Scientist: The target is a DUF559 domain-containing protein from Gloeocapsopsis.

Target sequence: MPALSDTYSTNIQHILSDALTSAGIEHIQNHCLDGYHFNFAFPGHKLIVEVDSNKYSGNLYKKAEQKADDQQRDARLNQLGYQVIRYSNQAVKNSTKGVVLSIQRHLLACQAQKTK

Starting minibinder: SRLLRAFREERNVLALLRKVLKYASRVVKDPKDSKKLDAVIMAFGYAFQQSGKDDPSDKEVDKLVDKAVKNLKKDGYDVFSDKDVKLLKDILKE

Predicted structure:
């Protein structure tokens, strides 16, 4: 079953959390919002970051169901004013500092909109 | 000690990436091109991290920039002119 996938995804999320902490970026892991659980939230910002596993990459039917579920969840968050950004496990693992800098750029964009 | 540092200062991957982002932000002026800036950050971040070189030499910086730009073009992001690439290489080697 998915126990190894869950462990691997948890390790990847810890890589990103450690990197965010090292960059001085306050964040909340496993944030519950509107009945959904999200990998990362950022206090004071309407930004959600998800780290997507590719666990259904070889199964088109389950991949399509996952994509539809994500779209419904994202649309609900967008109605609440949130932006949802997804990074693959490979991006977090192989371009860790790139992901952190990308997140930082989006957080700054959120602050600029807020001051309007 | 000075003997251990006789060659040059170590090049930090995050510092290199910030220089890339700063330059790319002046080149990419369309407000709708946020995805283009993210693609630049990811491509250079990937190249620098996958090299396994925490402190690349001048020649290694040149090769990494060329690799990142080539990968960007393969992904449909034609961000940097040849003049931009040369200037970016000089910036990263300062």
């Amino acid at each position: 079953m998915p126990a190894l996938s869950d462990t691997y995804s948890t390790n990847i999320q810890h890589i990103l959390s450690d990197a965010l902490t090292s960059a001085g970026i306050e964040h909340i892991q496993n944030h519950c919002l509107d009945g959904y659980h999200f990998n990362f939230a950022f206090p004071g910002h309407k930004l959600i970051v998800e780290v997507d596993s590719n666990k259904y990459s070889g199964n088109l039917y389950k991949k399509a169901e996952q994509k539809a579920d994500d779209q419904q969840r994202d649309a609900r968050l967008n109605q609440l004013g949130y932006q949802v950004i997804r990074y693959s496990n490979q991006a977090v693992k192989n371009s860790t500092k790139g992901v952190v800098l990308s997140i930082q750029r989006h957080l700054l964009a959120c602050q600029a909109q807020k001051t309007k | 000690s000075r003997l251990l540092r006789a060659f040059r200062e170590e090049r930090n991957v995050l510092a290199l990436l910030r220089k890339v982002l700063k330059y790319a932000s002046r080149v990419v002026k369309d407000p709708k091109d946020s995805k283009k800036l993210d693609a630049v950050i990811m491509a250079f971040g990937y190249a620098f991290q996958q090299s396994g070189k925490d402190d690349p030499s001048d020649k290694e910086v040149d090769k990494l920039v060329d690799k990142a730009v080539k990968n960007l073009k393969k992904d449909g992001y034609d961000v940097f002119s040849d003049k931009d690439v040369k200037l970016l290489k000089d910036i990263l080697k300062e």

All structures and binding outcomes here are computer predictions, not measurements.

The first round pairs I41E with Y46L. Binder I41 rests against target G98 and L101, while Y46 touches target N94 and makes a backbone hydrogen bond to S95. What happens?

Colleague: The variant ranks far lower than the start and has no reliable pose. Placing a charge against a nonpolar patch may be costly, but the two replacements cannot be separated here.

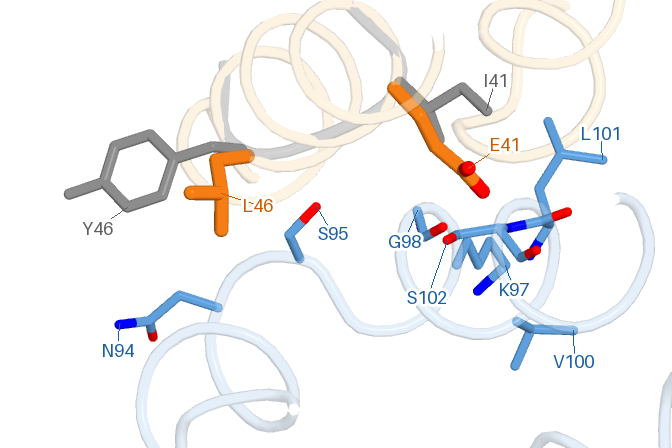
I41E and Y46L overlaid on the earlier pose near target N94, S95, G98 and L101, with old side chains gray, new ones orange and target residues blue. Throughout, dashed lines are the polar contacts of just the one model drawn; the text counts only contacts that most of the models share.

Scientist: What about G45Q? That binder glycine, in helix 3, only grazes target N94 and S95.

Colleague: Predicted binding is sharply reduced, and the binder's placement becomes uncertain. There is probably too little room for glutamine where the helix passes the target.

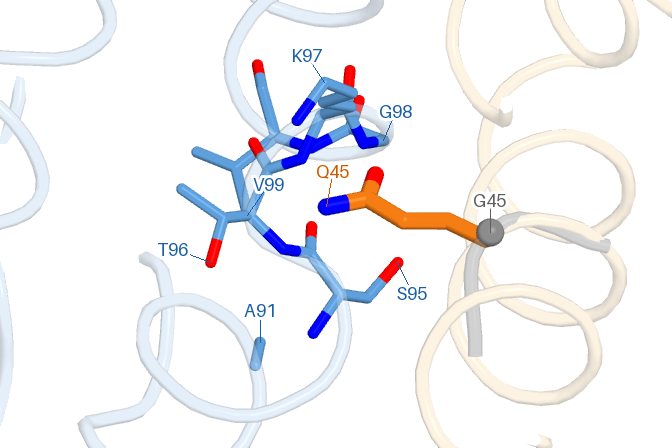
G45Q overlaid on the earlier pose near target S95, T96 and G98.

Scientist: Binder D38 forms a salt bridge with target R105 and hydrogen bonds with S102 and H106. How does D38Y fare?

Colleague: It underperforms badly in silico, with no dependable pose. A large, neutral tyrosine presumably cannot sustain the network around a compact carboxylate.

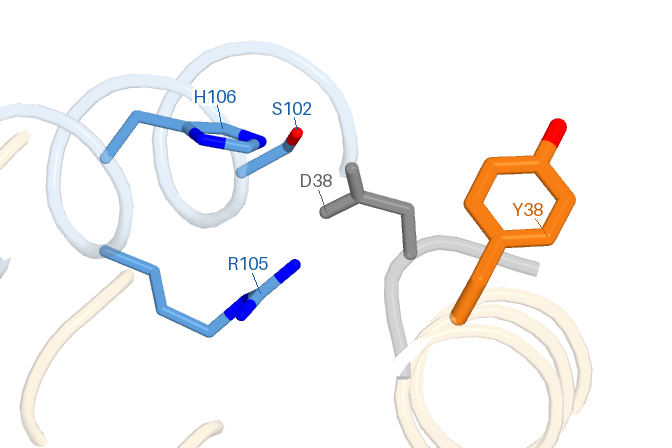
D38Y overlaid on the earlier pose beside target S102, R105 and H106.

Scientist: And M42F? The methionine lies against target Y87, G98 and V99, with a backbone hydrogen bond to S95.

Colleague: That ranks far lower. Phenylalanine keeps those contacts and binder R18 gains a hydrogen bond to target Q104, but binder S34 loses its backbone bond to target R105, and binder D38 its bond to target H106. The ring may disturb how helix 3 sits in this design.

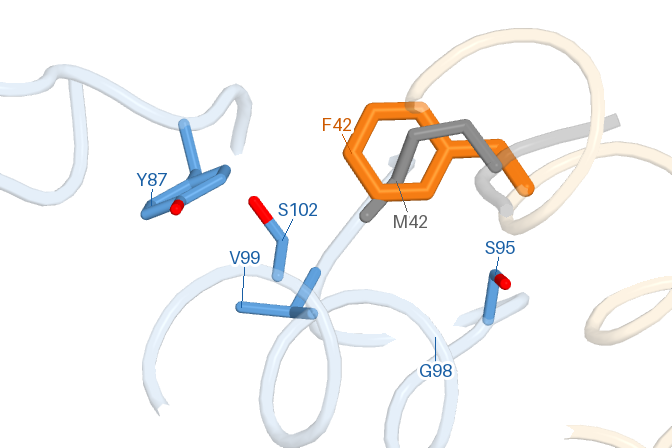
M42F beside target Y87, G98 and V99.

Scientist: Next come L14F in helix 2 and L37I in helix 3. The leucines touch target K97 and R105, respectively.

Colleague: Predicted binding is improved, making this the current lead. Binder F14 reaches target V100 as well as K97, I37 stays on target R105, and binder R18 bonds to target Q104. The ring's extra nonpolar contact may help, though neither replacement is tested alone.

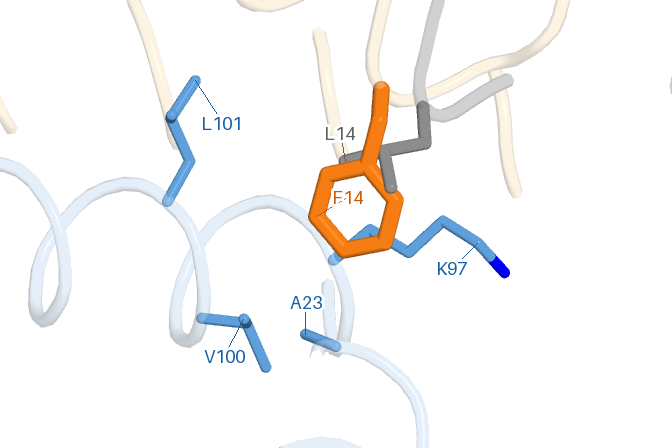
L14F near target K97, V100 and L101.

Scientist: What about Y23E with M42E? Binder Y23 has no lasting target contact, and M42 still meets target Y87, G98, V99 and S95.

Colleague: The pair outperforms the current lead in silico and is carried forward. Binder E23 stays off the interface, while E42 keeps only the backbone bond to target S95. The contacts do not explain the gain, and either replacement could be responsible.

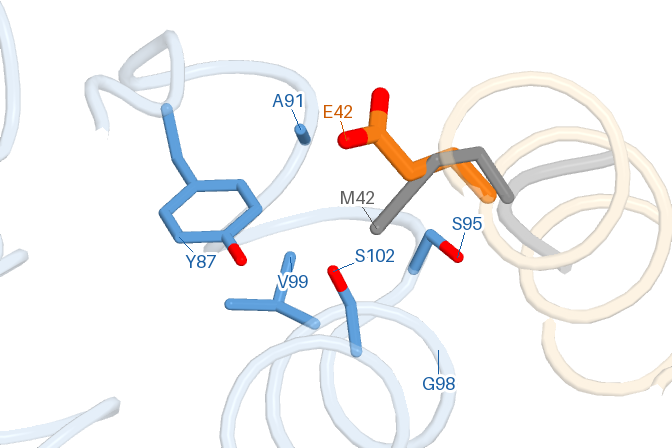
M42E near target Y87, S95 and V99.

Scientist: Binder V40 makes no consistent contact with the target. Does V40T matter?

Colleague: Predicted binding is essentially unchanged, so valine stays. Threonine makes no consistent contact either, and its similar shape probably makes it easy to accommodate.

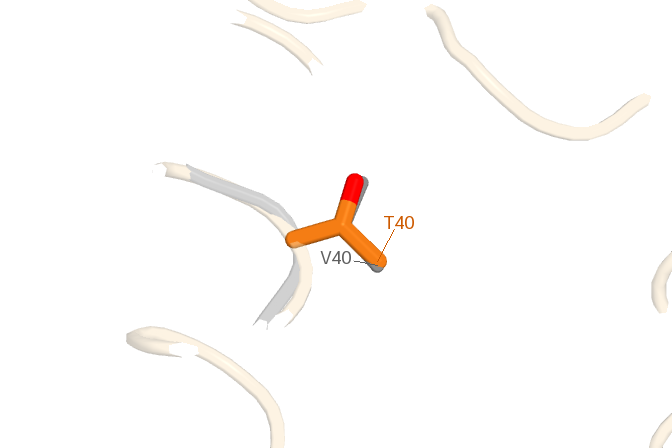
V40T, with no target residue close enough to draw.

Scientist: Binder Q49 hydrogen-bonds to the backbone of target K93 and T96, also bonds to the T96 side chain, and leans on N94. What does Q49N do?

Colleague: It ranks much lower. Asparagine touches target N94 and bonds to its backbone, but the K93 and T96 bonds disappear. With one carbon fewer, the same amide apparently cannot reach them.

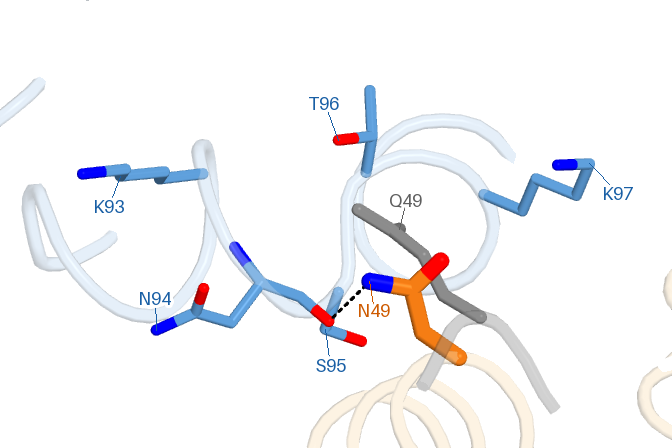
Q49N beside target K93, N94 and T96.

Scientist: And A47V, at a helix 3 alanine with no stable target contact?

Colleague: This ranks higher and becomes the current lead. Valine also stays off the target, yet the pose shifts. Binder F7 now meets target K97 and L101, while binder F14 moves from target K97 and V100 to Q104 and L108. The effect seems indirect, perhaps through altered packing within the binder.

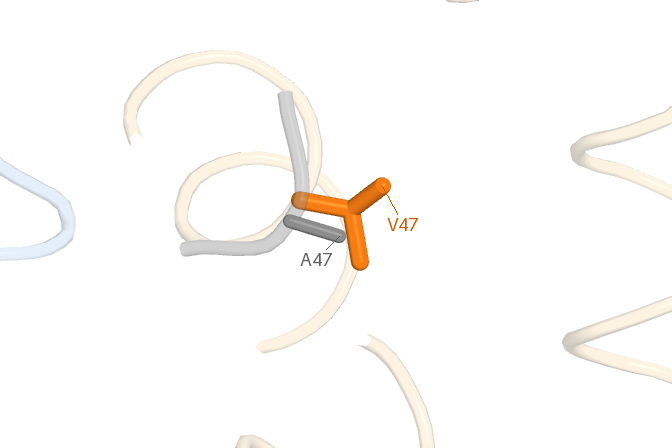
A47V, with no target residue within drawing range.

Scientist: This round combines F14V and L17V. Binder F14 covers target Q104 and L108, and binder L17 nestles against target L101, Q104 and R105.

Colleague: Predicted binding is greatly reduced. V14 touches only target K97, V17 only target L101, and binder F7 loses its contacts. Short valines may be unable to hold helix 2 in its new position.

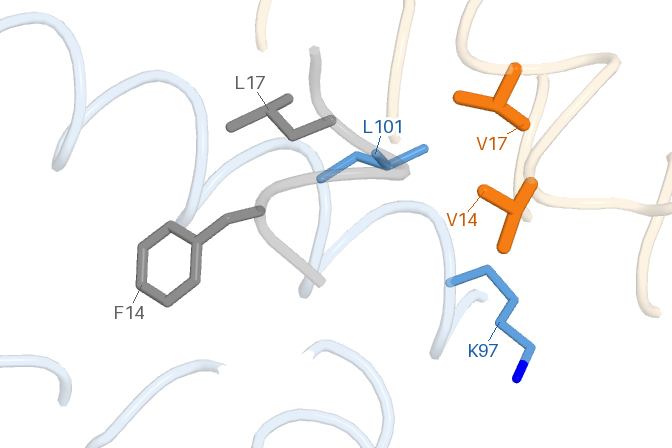
F14V and L17V near target K97 and L101, with the old binder overlaid on the new pose.

Scientist: Binder V20 also touches target L101. What comes of V20G?

Colleague: It ranks about level, and the current lead stands. Glycine gives up the contact, which suggests that it contributes little.

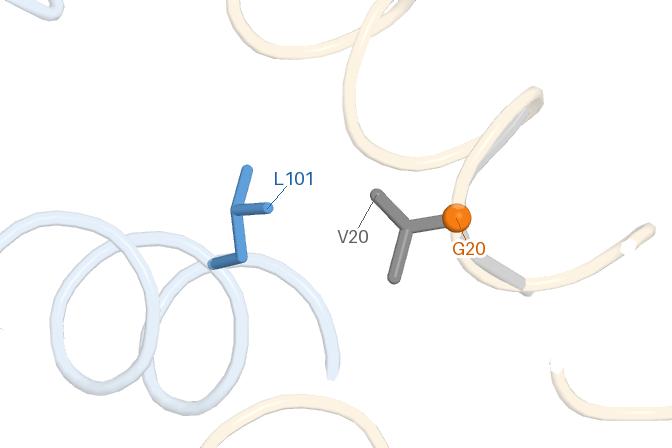
V20G beside target L101.

Scientist: How about F14I with L17I? The original residues together span target L101, Q104, R105 and L108.

Colleague: They underperform by a wide margin in silico. The pose shifts, both isoleucines meet target K97, I17 also touches target L101, and binder F7 disengages. Being hydrophobic is apparently not enough for this pair of positions, and shape probably matters too.

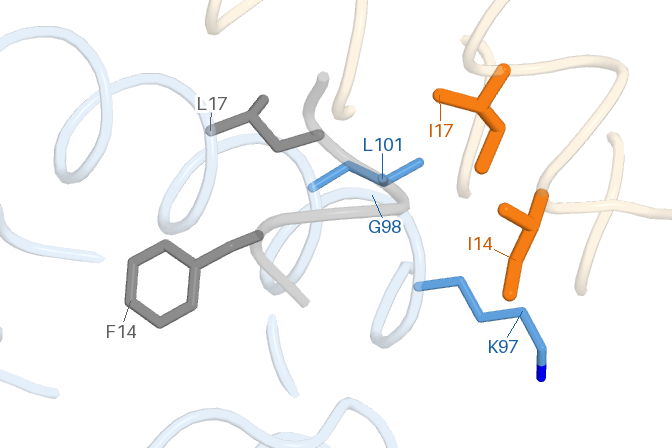
F14I and L17I near target K97, G98 and L101, with the old binder overlaid on the new pose.

Scientist: Returning to the binder valine against target L101, what does V20L give?

Colleague: No appreciable change in predicted binding, so it is not kept. Leucine only brushes target L101. With both smaller and larger residues tolerated, this position looks peripheral.

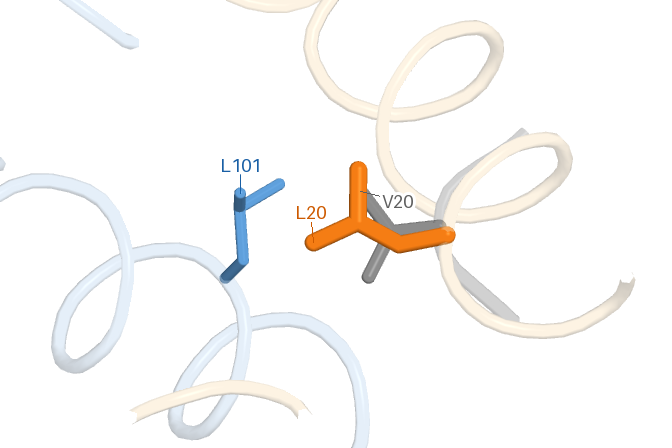
V20L beside target L101.

Scientist: Now Y46L appears alone. The tyrosine sits against target N94, with a backbone bond to S95.

Colleague: The design ranks far lower. Leucine preserves both interactions, but the pose shifts, returning binder F14 to target K97 and V100. The local contacts do not explain the loss, though the aromatic ring may help set the binder's orientation.

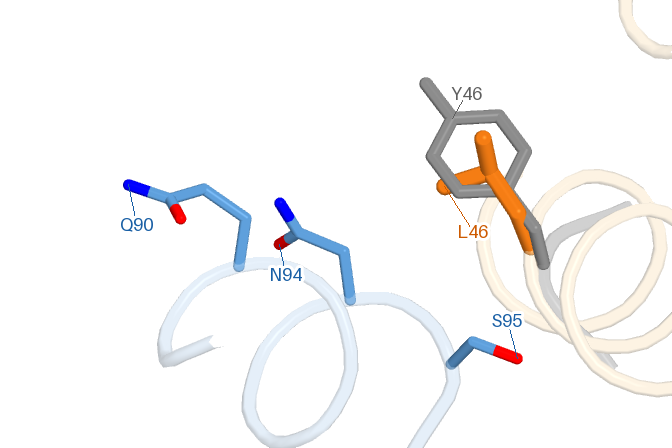
Y46L near target Q90, N94 and S95.

Scientist: What about L17E with E42Y? Binder L17 contacts target L101, Q104 and R105, while E42 has its backbone bond to target S95.

Colleague: Predicted binding is about the same, and neither is adopted. E17 leaves target L101 but retains Q104 and R105, bonding to the latter's backbone. Y42 keeps the backbone bond, adds packing against target Q90, A91 and S95, and hydrogen-bonds to Q90. So an aromatic can fit at binder position 42 in this setting, although one replacement might be offsetting the other.

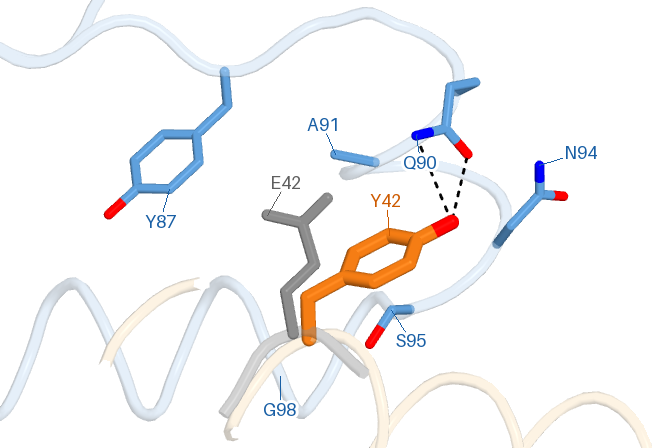
E42Y near target Q90, A91 and S95.

Scientist: And F7N with F48E? Both binder rings touch target K97, and F7 also makes a backbone bond to it and contacts target L101.

Colleague: The ranking hardly moves, so the current lead remains. Neither new residue holds a target contact, but binder L4 picks up a backbone bond to target K97. The rings appear dispensable, possibly because that bond compensates.

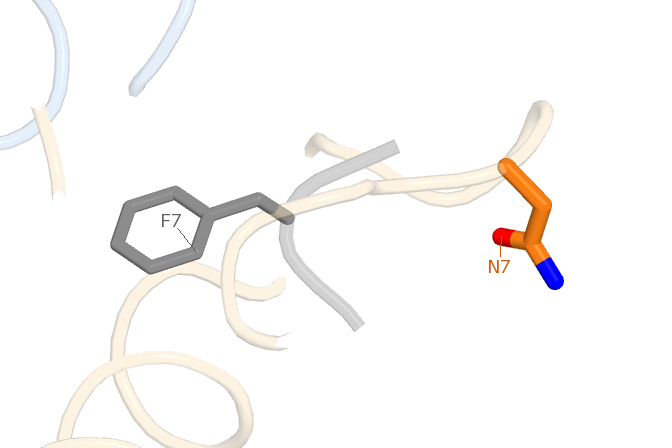
F7N, with the old binder overlaid on the new pose and no target residue drawn.

Scientist: What does L17V do by itself, at the leucine against target L101, Q104 and R105?

Colleague: Predicted binding is heavily reduced, and no trustworthy pose emerges. Valine and isoleucine branch right beside the backbone, whereas leucine and glutamate do not. That branching may suit this helical site poorly, although only valine is tested alone.

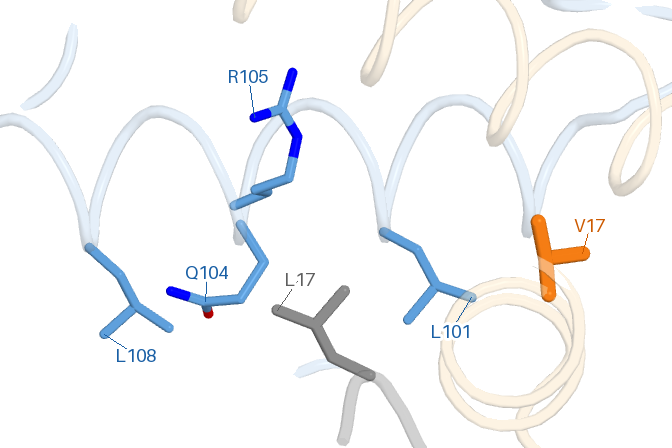
L17V overlaid on the earlier pose near target L101, Q104 and R105.

Scientist: How about D38A with I41M? Binder D38 bonds to target S102, R105 and H106, and binder I41 rests on target G98 and L101.

Colleague: The pair ranks far lower and adopts a different pose. A38 lies against target L108 and A109, and M41 against target Q104 and R105. Losing aspartate's polar network plausibly lets helix 3 slide, but methionine may contribute.

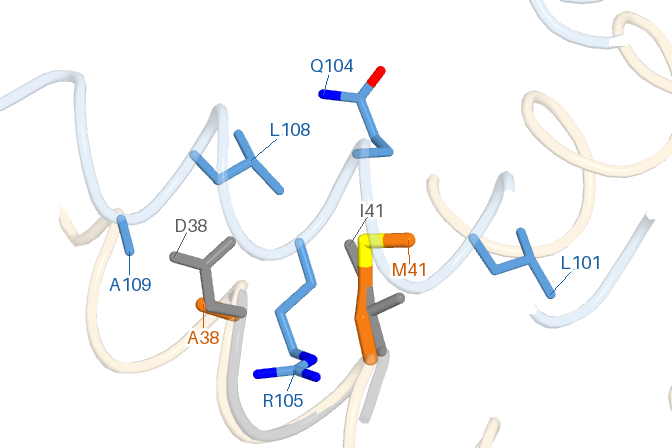
D38A and I41M near target Q104, R105, L108 and A109, with the old binder overlaid on the new pose.

Scientist: Which design is best overall?

Colleague: The one carrying L14F, Y23E, L37I, M42E and A47V. It ranks far higher than the start, and its interface is predicted with confidence.

Final sequence: SRLLRAFREERNVFALLRKVLKEASRVVKDPKDSKKIDAVIEAFGYVFQQSGKDDPSDKEVDKLVDKAVKNLKKDGYDVFSDKDVKLLKDILKE

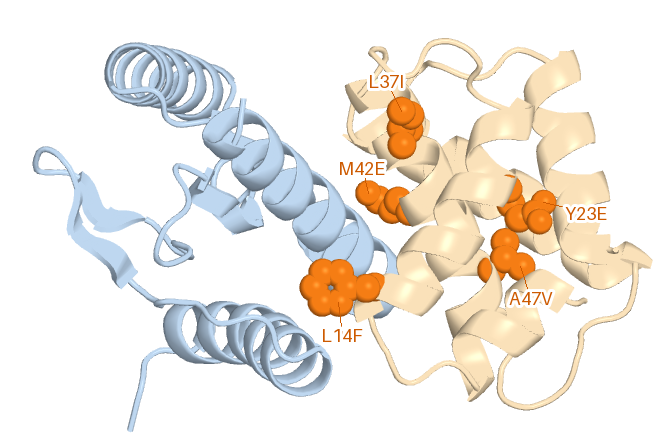
The final complex, with the target pale blue, the binder pale orange and side chains that differ from the start as orange spheres.

Scientist: What does this target want from a binder?

Colleague: The predictions favor a helix 3 held by two polar anchors: aspartate at 38 for target S102, R105 and H106, and glutamine at 49, long enough to reach target K93 and T96. Between them, they favor a tiny glycine at binder position 45 and tyrosine at 46, against target N94. Nonpolar isoleucine at 41 appears to suit target G98 and L101, though it is only changed in pairs.

On helix 2, they favor phenylalanine at 14 and leucine at 17, covering target L101, Q104, R105 and L108. Valine at binder position 47 improves predicted binding without steady target contact. Binder positions 7, 20, 40 and 48 tolerate the replacements tried, while 42 seems to depend on context, with glutamate in the best design.

The predictions argue against removing the binder's carboxylate at 38, shortening the amide at 49, crowding 45, trading the ring at 46 for leucine, or placing a side chain that branches beside the backbone at 17.